Researcher: The target is a winged helix-turn-helix domain-containing protein from Enterobacteriaceae.

Target sequence: AKKKKKKPLELRELVVRVKNLLWRIDLARPTPQNASENCYMFSGYCLNVMNHTLEHNGEAIKLTRAEYELLLAFVTNPGKVLHRERLLRMLSARRVETPDLRTIDVLVRRLRHKITPELLVTQHGEGYFLASEVY

Starting minibinder: PPNYVLTATSDSYEEDGYEVHVVHIRVPLSKDIFKANYNRINAETWDDMAVFGDYDLDLTYDESTKTMTFKFDILQYYEEEEDQ

The two are predicted to dock like this:
Amino acid sequence: AKKKKKKPLELRELVVRVKNLLWRIDLARPTPQNASENCYMFSGYCLNVMNHTLEHNGEAIKLTRAEYELLLAFVTNPGKVLHRERLLRMLSARRVETPDLRTIDVLVRRLRHKITPELLVTQHGEGYFLASEVY
Amino acid sequence: PPNYVLTATSDSYEEDGYEVHVVHIRVPLSKDIFKANYNRINAETWDDMAVFGDYDLDLTYDESTKTMTFKFDILQYYEEEEDQ
């Protein structure tokens, strides 16, 4: 497969960031857990934008950061065909690294494996849309 | 603040269109502190780790070793070089 230059994973930097996160969070202090009110509901799913989680019938569905942002783009534009170039721009604006248009297709495939696949419809030659009402 | 002793391991594999780096970071921690802070740790990681690209986090606790584990699946998408 063809590859462009990619940034090597900096394991030391990741470890330092986890360490700094733990220092920033006062782990000795109990923190009440609160439910978020900012959810998009569609076809039995609940996408919570405050804690970036997806649930279906009370069961959590793990999304990567890019899968979350892609799904958010669809739920905020229900029924609209979103062209791959537009999706790329929307994800880039949210600081999701999406190097080219084929990355959009990979993300759609991954997302289809995590939700009812018929909800993400391919409009050949134009893009994708969410075939669900959102409320 | 506590002096956290972190151990880390990593491995990688390729998928169609991207490479996955699986990183485990293990932190000795009491179960009570883990349970009390699970949602906060999970949510705070979202913004802090964005610099590494696309990723999935699984945050778990191992009773036998009294450790919290961050499991990151970091996805690095390929792109083609331009001919021009």

Modeller: Every structure and outcome here is a prediction, and none rests on a binding measurement.

Researcher: The first mutant changes the binder's P to T at position 2, N to I at 37, M to E at 49 and L to W at 75. How does it compare?

Modeller: It ranks far worse, with no reliable pose, so the start remains our reference, the best design so far. There, helix residue M49 lies against the target's L14, R17 and V18, a largely greasy patch that may reject a carboxylate. Isoleucine also cannot make N37's hydrogen bond to the target's L27 backbone.

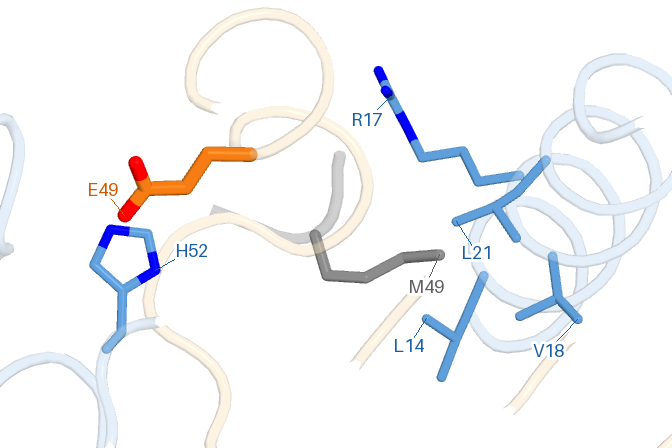
M to E at position 49, laid onto the starting pose near target L14, R17 and V18, with the old side chain gray, the new one orange and target residues blue. In every panel, a dashed line is a polar contact in that particular model; some don't hold up in repeat predictions, and the text doesn't count them.

Researcher: What about Y to D at position 4, A to W at 8, D to Q at 48 and Y to W at 78?

Modeller: That ranks worse. Binder loop residue 4 loses target L22, and neutral Q48 gives up the salt bridge to target R24. W8 moves from the target's L11 to R12 and V15, and W78 reaches its K3 to K5, apparently without compensating.

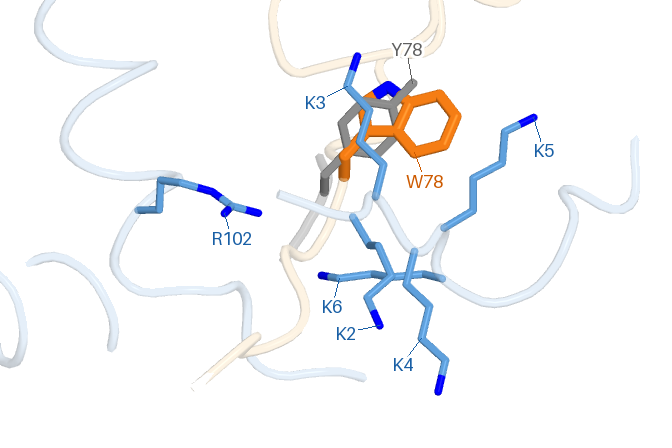
Y to W at position 78, beside target K3, K4 and K5.

Researcher: R to K at position 40, and D to S at 56?

Modeller: This pair ranks better and becomes the reference. In the binder's helix, K40 still rests on target I25 and adds hydrogen bonds to its backbone and to target T31. On the third strand, S56 trades a salt bridge with target K62 for packing against K62 and T64, while binder D73 takes over the bridge. Either swap could be responsible.

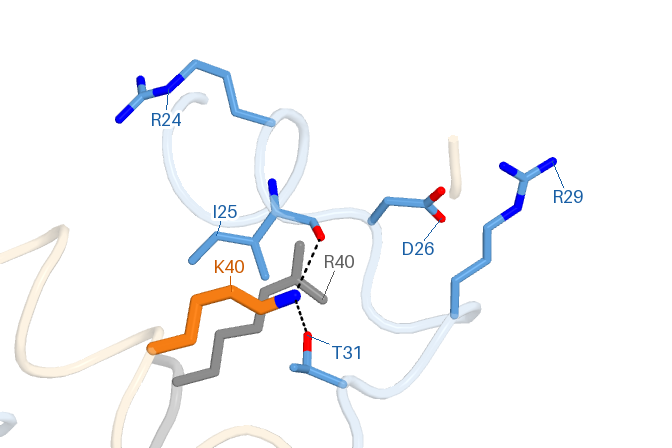
R to K at position 40, with target I25 and T31.

Researcher: Take P to E at position 2, E to K at 14, W to Y at 46 and F to S at 72.

Modeller: The mutant ranks far worse and has no dependable pose. The reference's F72, on the fourth strand, covers target L14 and V18, which a small polar serine would probably leave exposed. Its W46 meets target H52, R65 and Y68, but the swaps' effects cannot be separated.

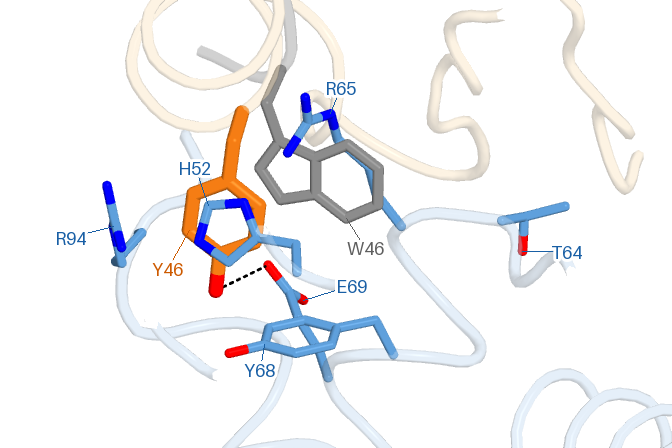
W to Y at position 46, near target H52, R65 and Y68.

Researcher: And H to Y at position 24, W to Y at 46, A to G at 50 and Y to F at 55?

Modeller: These rank better, and all four carry forward into the new reference. Helix residue Y46 lets go of target Y68 but keeps H52 and R65, gaining hydrogen bonds to target R65 and the L63 backbone. Binder F55 preserves the backbone pairing with R65, while Y24 and G50 contribute little or no contact. Y46 is a plausible, unproven source of the gain.

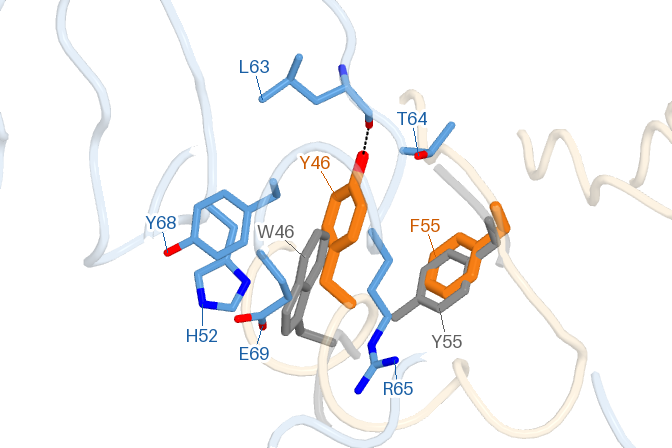
W to Y at position 46 and Y to F at 55, around target H52, L63 and R65.

Researcher: How do L to E at position 6, E to L at 44, F to H at 52 and F to I at 70 fare?

Modeller: Far worse in rank. Binder loop residue 6 leaves target V15, V18 and K19, and L44 cannot bridge to target R24. Where binder F52 fits among target L9, E13, L14 and R17, histidine only grazes L9. Binder I70 hardly reaches target V18. Lost hydrophobic cover is the likely cost.

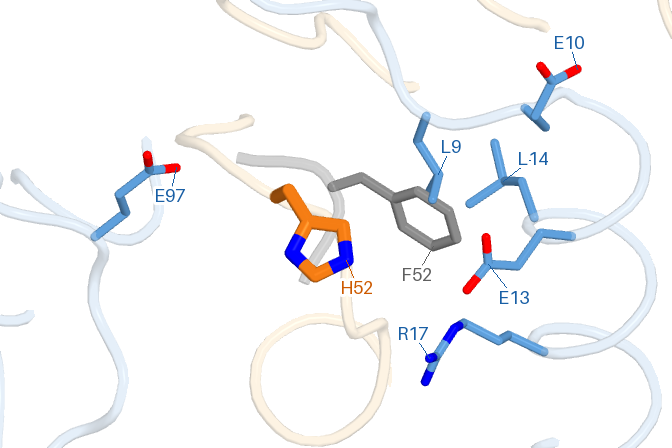
F to H at position 52, among target L9, E13, L14 and R17.

Researcher: S to V at position 56, with M to I at 68?

Modeller: The pair ranks far worse, without a credible pose. In the reference, binder S56 sits against target K62 and T64, and binder M68 against target L22. Both replacements branch close to the backbone and might fit poorly, though strands usually welcome such residues.

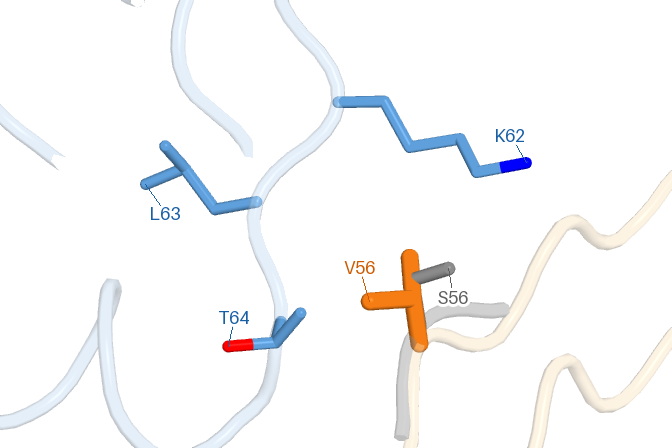
S to V at position 56, laid onto the reference pose by target K62, L63 and T64.

Researcher: Consider L to F at position 6, A to L at 36, F to R at 55 and K to I at 71.

Modeller: This ranks far worse too, and no trustworthy pose emerges. Arginine at binder position 55 could repel target R65, which the phenylalanine lies against. Larger side chains at 6 and 36 might crowd the target's V18 and P30 respectively.

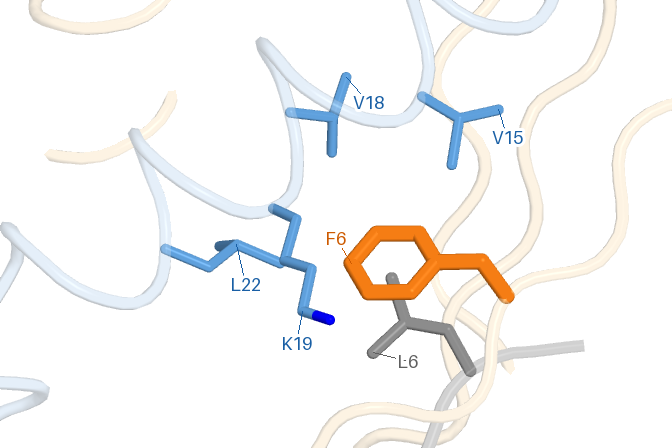
L to F at position 6, near target V15, V18, K19 and L22.

Researcher: I to V at position 41, and E to R at 81?

Modeller: Together they rank worse. The binder's I41 spans target I25 and L27, but valine, a carbon shorter, reaches only I25, and binder E44 slips off target L21. R81, in the tail, gains contact with target K5, though both are positive.

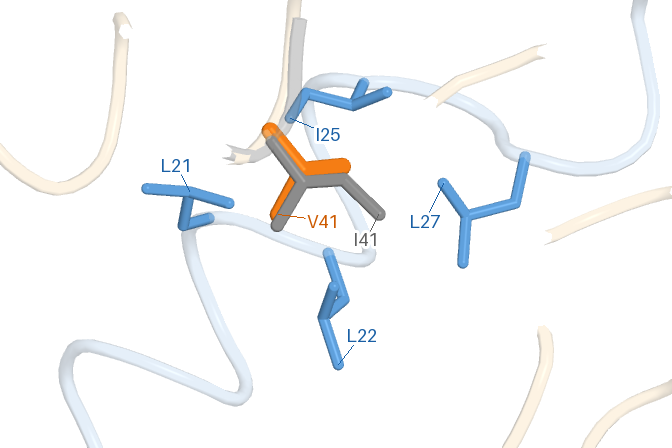
I to V at position 41, beside target I25 and L27.

Researcher: What happens with P to I at position 2, K to R at 40, N to L at 42 and A to I at 43?

Modeller: The design ranks far worse. Along the binder's helix, L42 forfeits a hydrogen bond to the target's N51 backbone, and D47 loses its bridge to target R94. Yet binder I2 keeps its bond to target W23, R40 bonds to target I25 and I43 adds target M50, so the contacts explain the drop only partly.

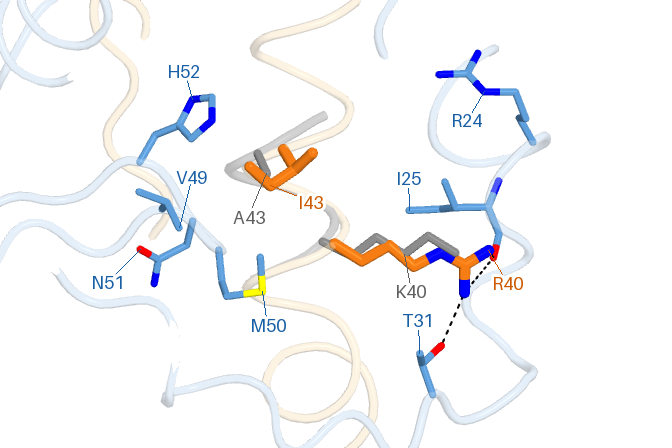
A to I at position 43 and K to R at 40, with target I25, M50, N51 and H52.

Researcher: E to R at position 19, I to S at 25, and F to Y at both 52 and 55?

Modeller: Worse is how that ranks. On the binder's second strand, R19 loses the salt bridge to target K5, and S25 largely abandons target L14, V15 and V18. Binder Y52 gains hydrogen bonds to target E13 and R17 but leaves L14, and Y55 changes little. The polar gains seem unable to replace hydrophobic packing.

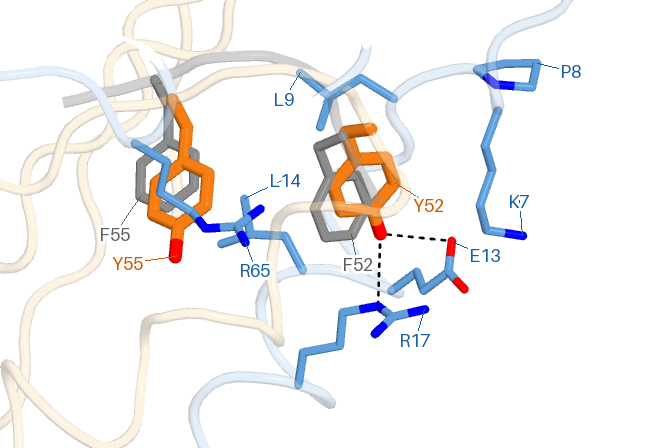
F to Y at positions 52 and 55, with target E13, L14, R17 and R65.

Researcher: Y to W at position 46, plus F to W at 72?

Modeller: That combination ranks far worse. Binder W46 touches target T64 and Y68 but lacks tyrosine's bond to the target's L63 backbone. Binder W72 holds target V18 and loses L14. Bigger rings need not fit better.

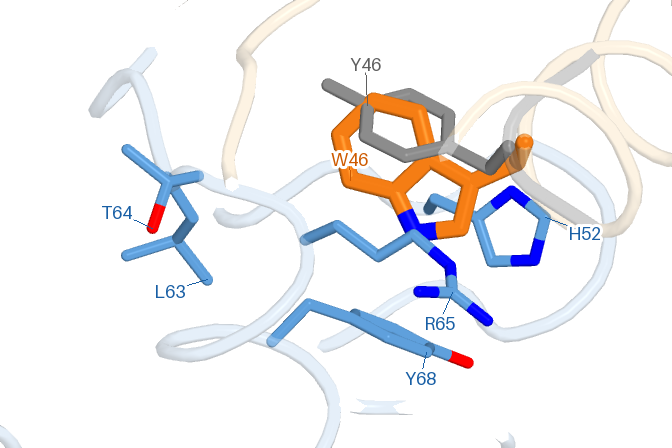
Y to W at position 46, among target H52, L63, T64, R65 and Y68.

Researcher: Suppose I to V at position 25, N to D at 39, F to A at 55 and E to D at 79.

Modeller: It ranks far worse, and each site loses something. Binder V25 misses target V15, and D39 loses the hydrogen bond to target N51. The backbone pairings of binder 55 with target R65 and binder 79 with target K4 both disappear. The ring at 55 may help hold its strand in place.

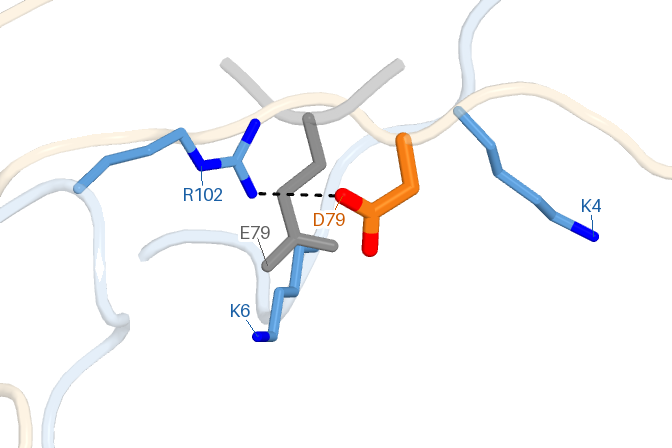
E to D at position 79, near target K4, K6 and R102.

Researcher: D to S at position 11, A to S at 43, S to E at 56 and E to D at 79?

Modeller: This one ranks worse. Binder E56 gains a salt bridge to target K114 but approaches the like-charged target E67. Binder D79 trades backbone pairing with target K4 for contact with K5. The binder's S43 keeps target N51 and H52, and S11 stays clear of the target.

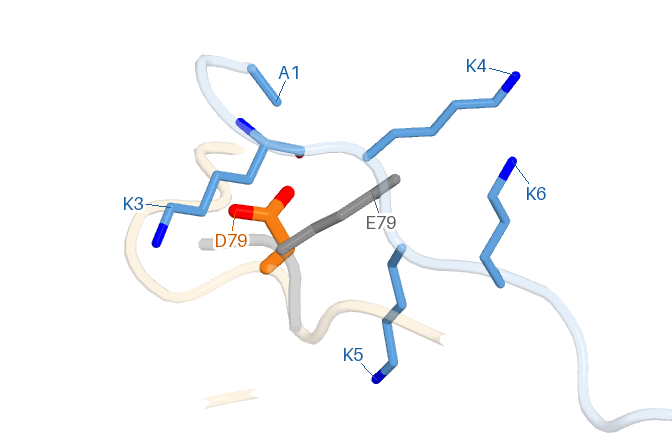
E to D at position 79, beside target K4 and K5.

Researcher: L to F at position 6, with L to K at 75?

Modeller: They rank far worse. Binder F6 keeps leucine's contacts and adds target L22, so it shows no obvious fault. K75, on the fourth strand, brings positive charge near target R110, and binder D47 loses its bridge to target R94. Repulsion is a reasonable suspect.

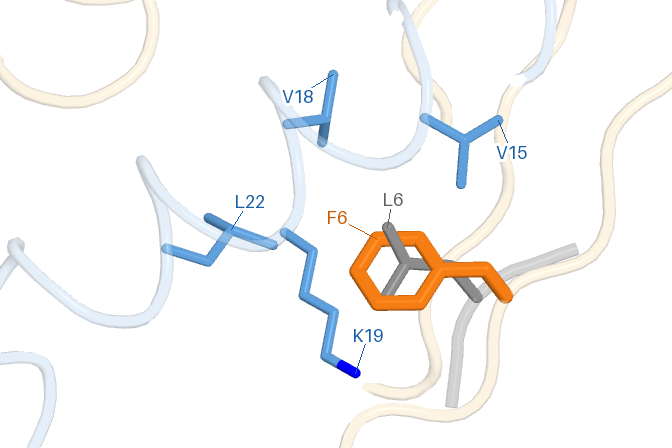
L to F at position 6, against target V15, V18, K19 and L22.

Researcher: P to A at position 2, Y to I at 4, F to L at 52 and F to Y at 55?

Modeller: The result ranks far worse. The binder's opening loop loses its backbone bond to target W23, along with Y4's packing on target L22, W23 and L27. Binder L52 keeps target L9 and L14 but drops E13 and R17, while Y55 retains its contacts. Broad rings appear useful at 4 and 52.

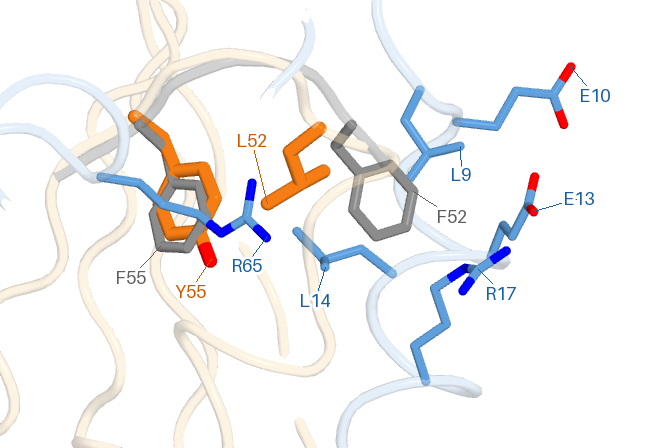
F to L at position 52 and F to Y at 55, with target L9, L14, R17 and R65.

Researcher: How about Y to F at position 4, H to Q at 21, N to D at 37 and L to M at 75?

Modeller: It ranks far worse, modest as the swaps look. Binder F4 keeps target L22 but leaves W23 and L27 for K19. Binder D37, lacking an amide to donate a hydrogen bond, loses the target's L27 backbone. Q21 still meets target L9, and M75 settles on target T64.

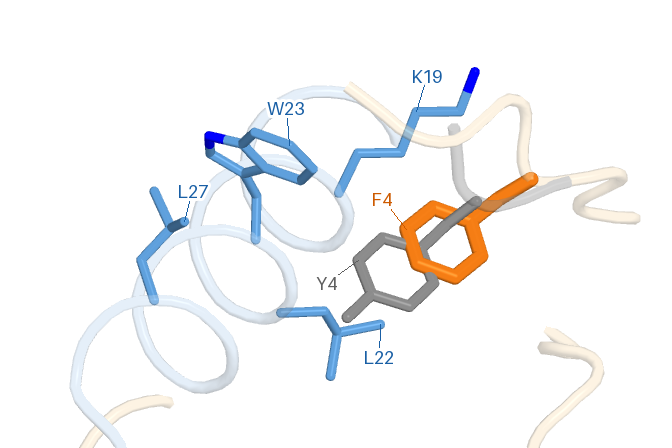
Y to F at position 4, near target K19, L22, W23 and L27.

Researcher: S to I at position 10, S to T at 56, Y to Q at 78 and E to D at 81?

Modeller: This set ranks far worse. Binder I10 gains packing on target L9 and L11, and T56 keeps serine's partners. In the tail, Q78 loses target K5, and D81 makes no lasting contact. The binder's opening loop also releases target W23, which these swaps do not readily explain.

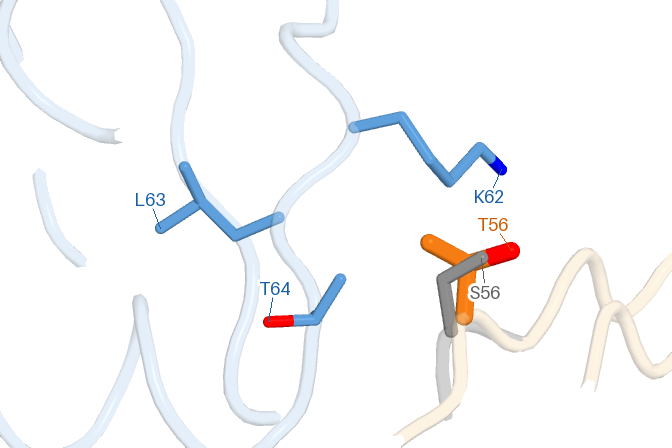
S to T at position 56, by target K62, L63 and T64.

Researcher: Y to W at position 46, and D to I at 48?

Modeller: Against the reference, that ranks far worse. Binder W46 again lacks the bond to target L63. Binder I48 gains contact with target R17 and L21 but sacrifices the R24 salt bridge. Those polar links may matter more than added packing.

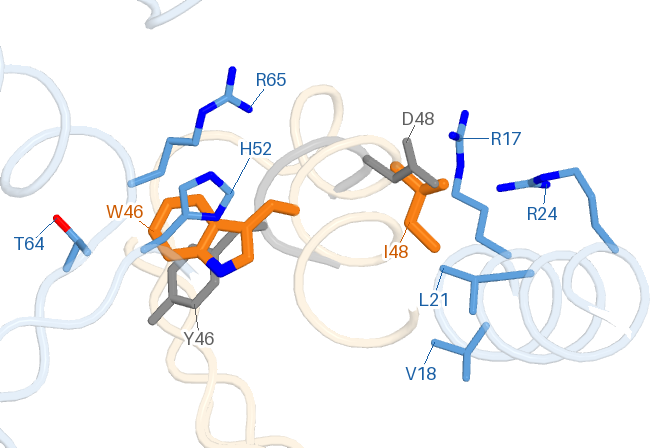
Y to W at position 46 and D to I at 48, with target R17, L21, R24, H52 and R65.

Researcher: Which design is best overall?

Modeller: The one with Y24, K40, Y46, G50, F55 and S56. It ranks far better than the start, with a confidently predicted interface.

Final sequence: PPNYVLTATSDSYEEDGYEVHVVYIRVPLSKDIFKANYNKINAETYDDMGVFGDFSLDLTYDESTKTMTFKFDILQYYEEEEDQ

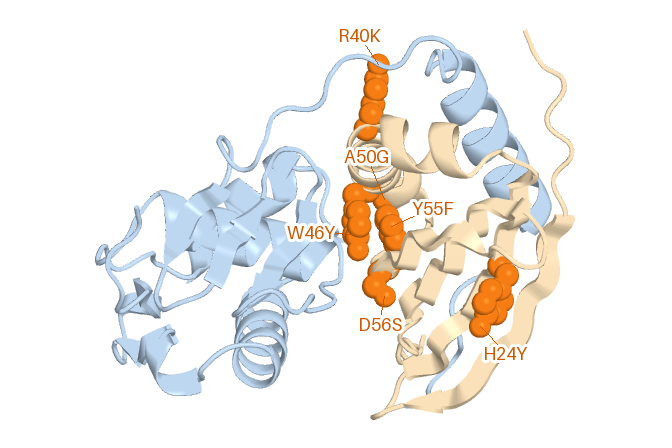
The whole final complex, target pale blue and binder pale orange, with side chains that differ from the start as orange spheres.

Researcher: What does this target want from a binder?

Modeller: The predictions favor close hydrophobic cover of the target's L14, V15, V18 and L22, supplied by binder Y4, L6, I25, M49, F52, F70 and F72. Binder I41 extends that cover to target I25 and L27.

Around it, they favor hydrogen bonds from binder N37, N39, N42 and Y46 to target L27, N51 and L63, with an aromatic residue at 55 against target R65 and a small serine at 56. Acidic binder residues 19, 47, 48 and 73 meet target K5, R94, R24 and K62 respectively.

Since swaps always come in groups, the cautions are inferences. The predictions argue against polar or shorter side chains on the hydrophobic patch, tryptophan at binder 46 or 72, positive charge facing target R65 or R110, and trading polar links for bulk.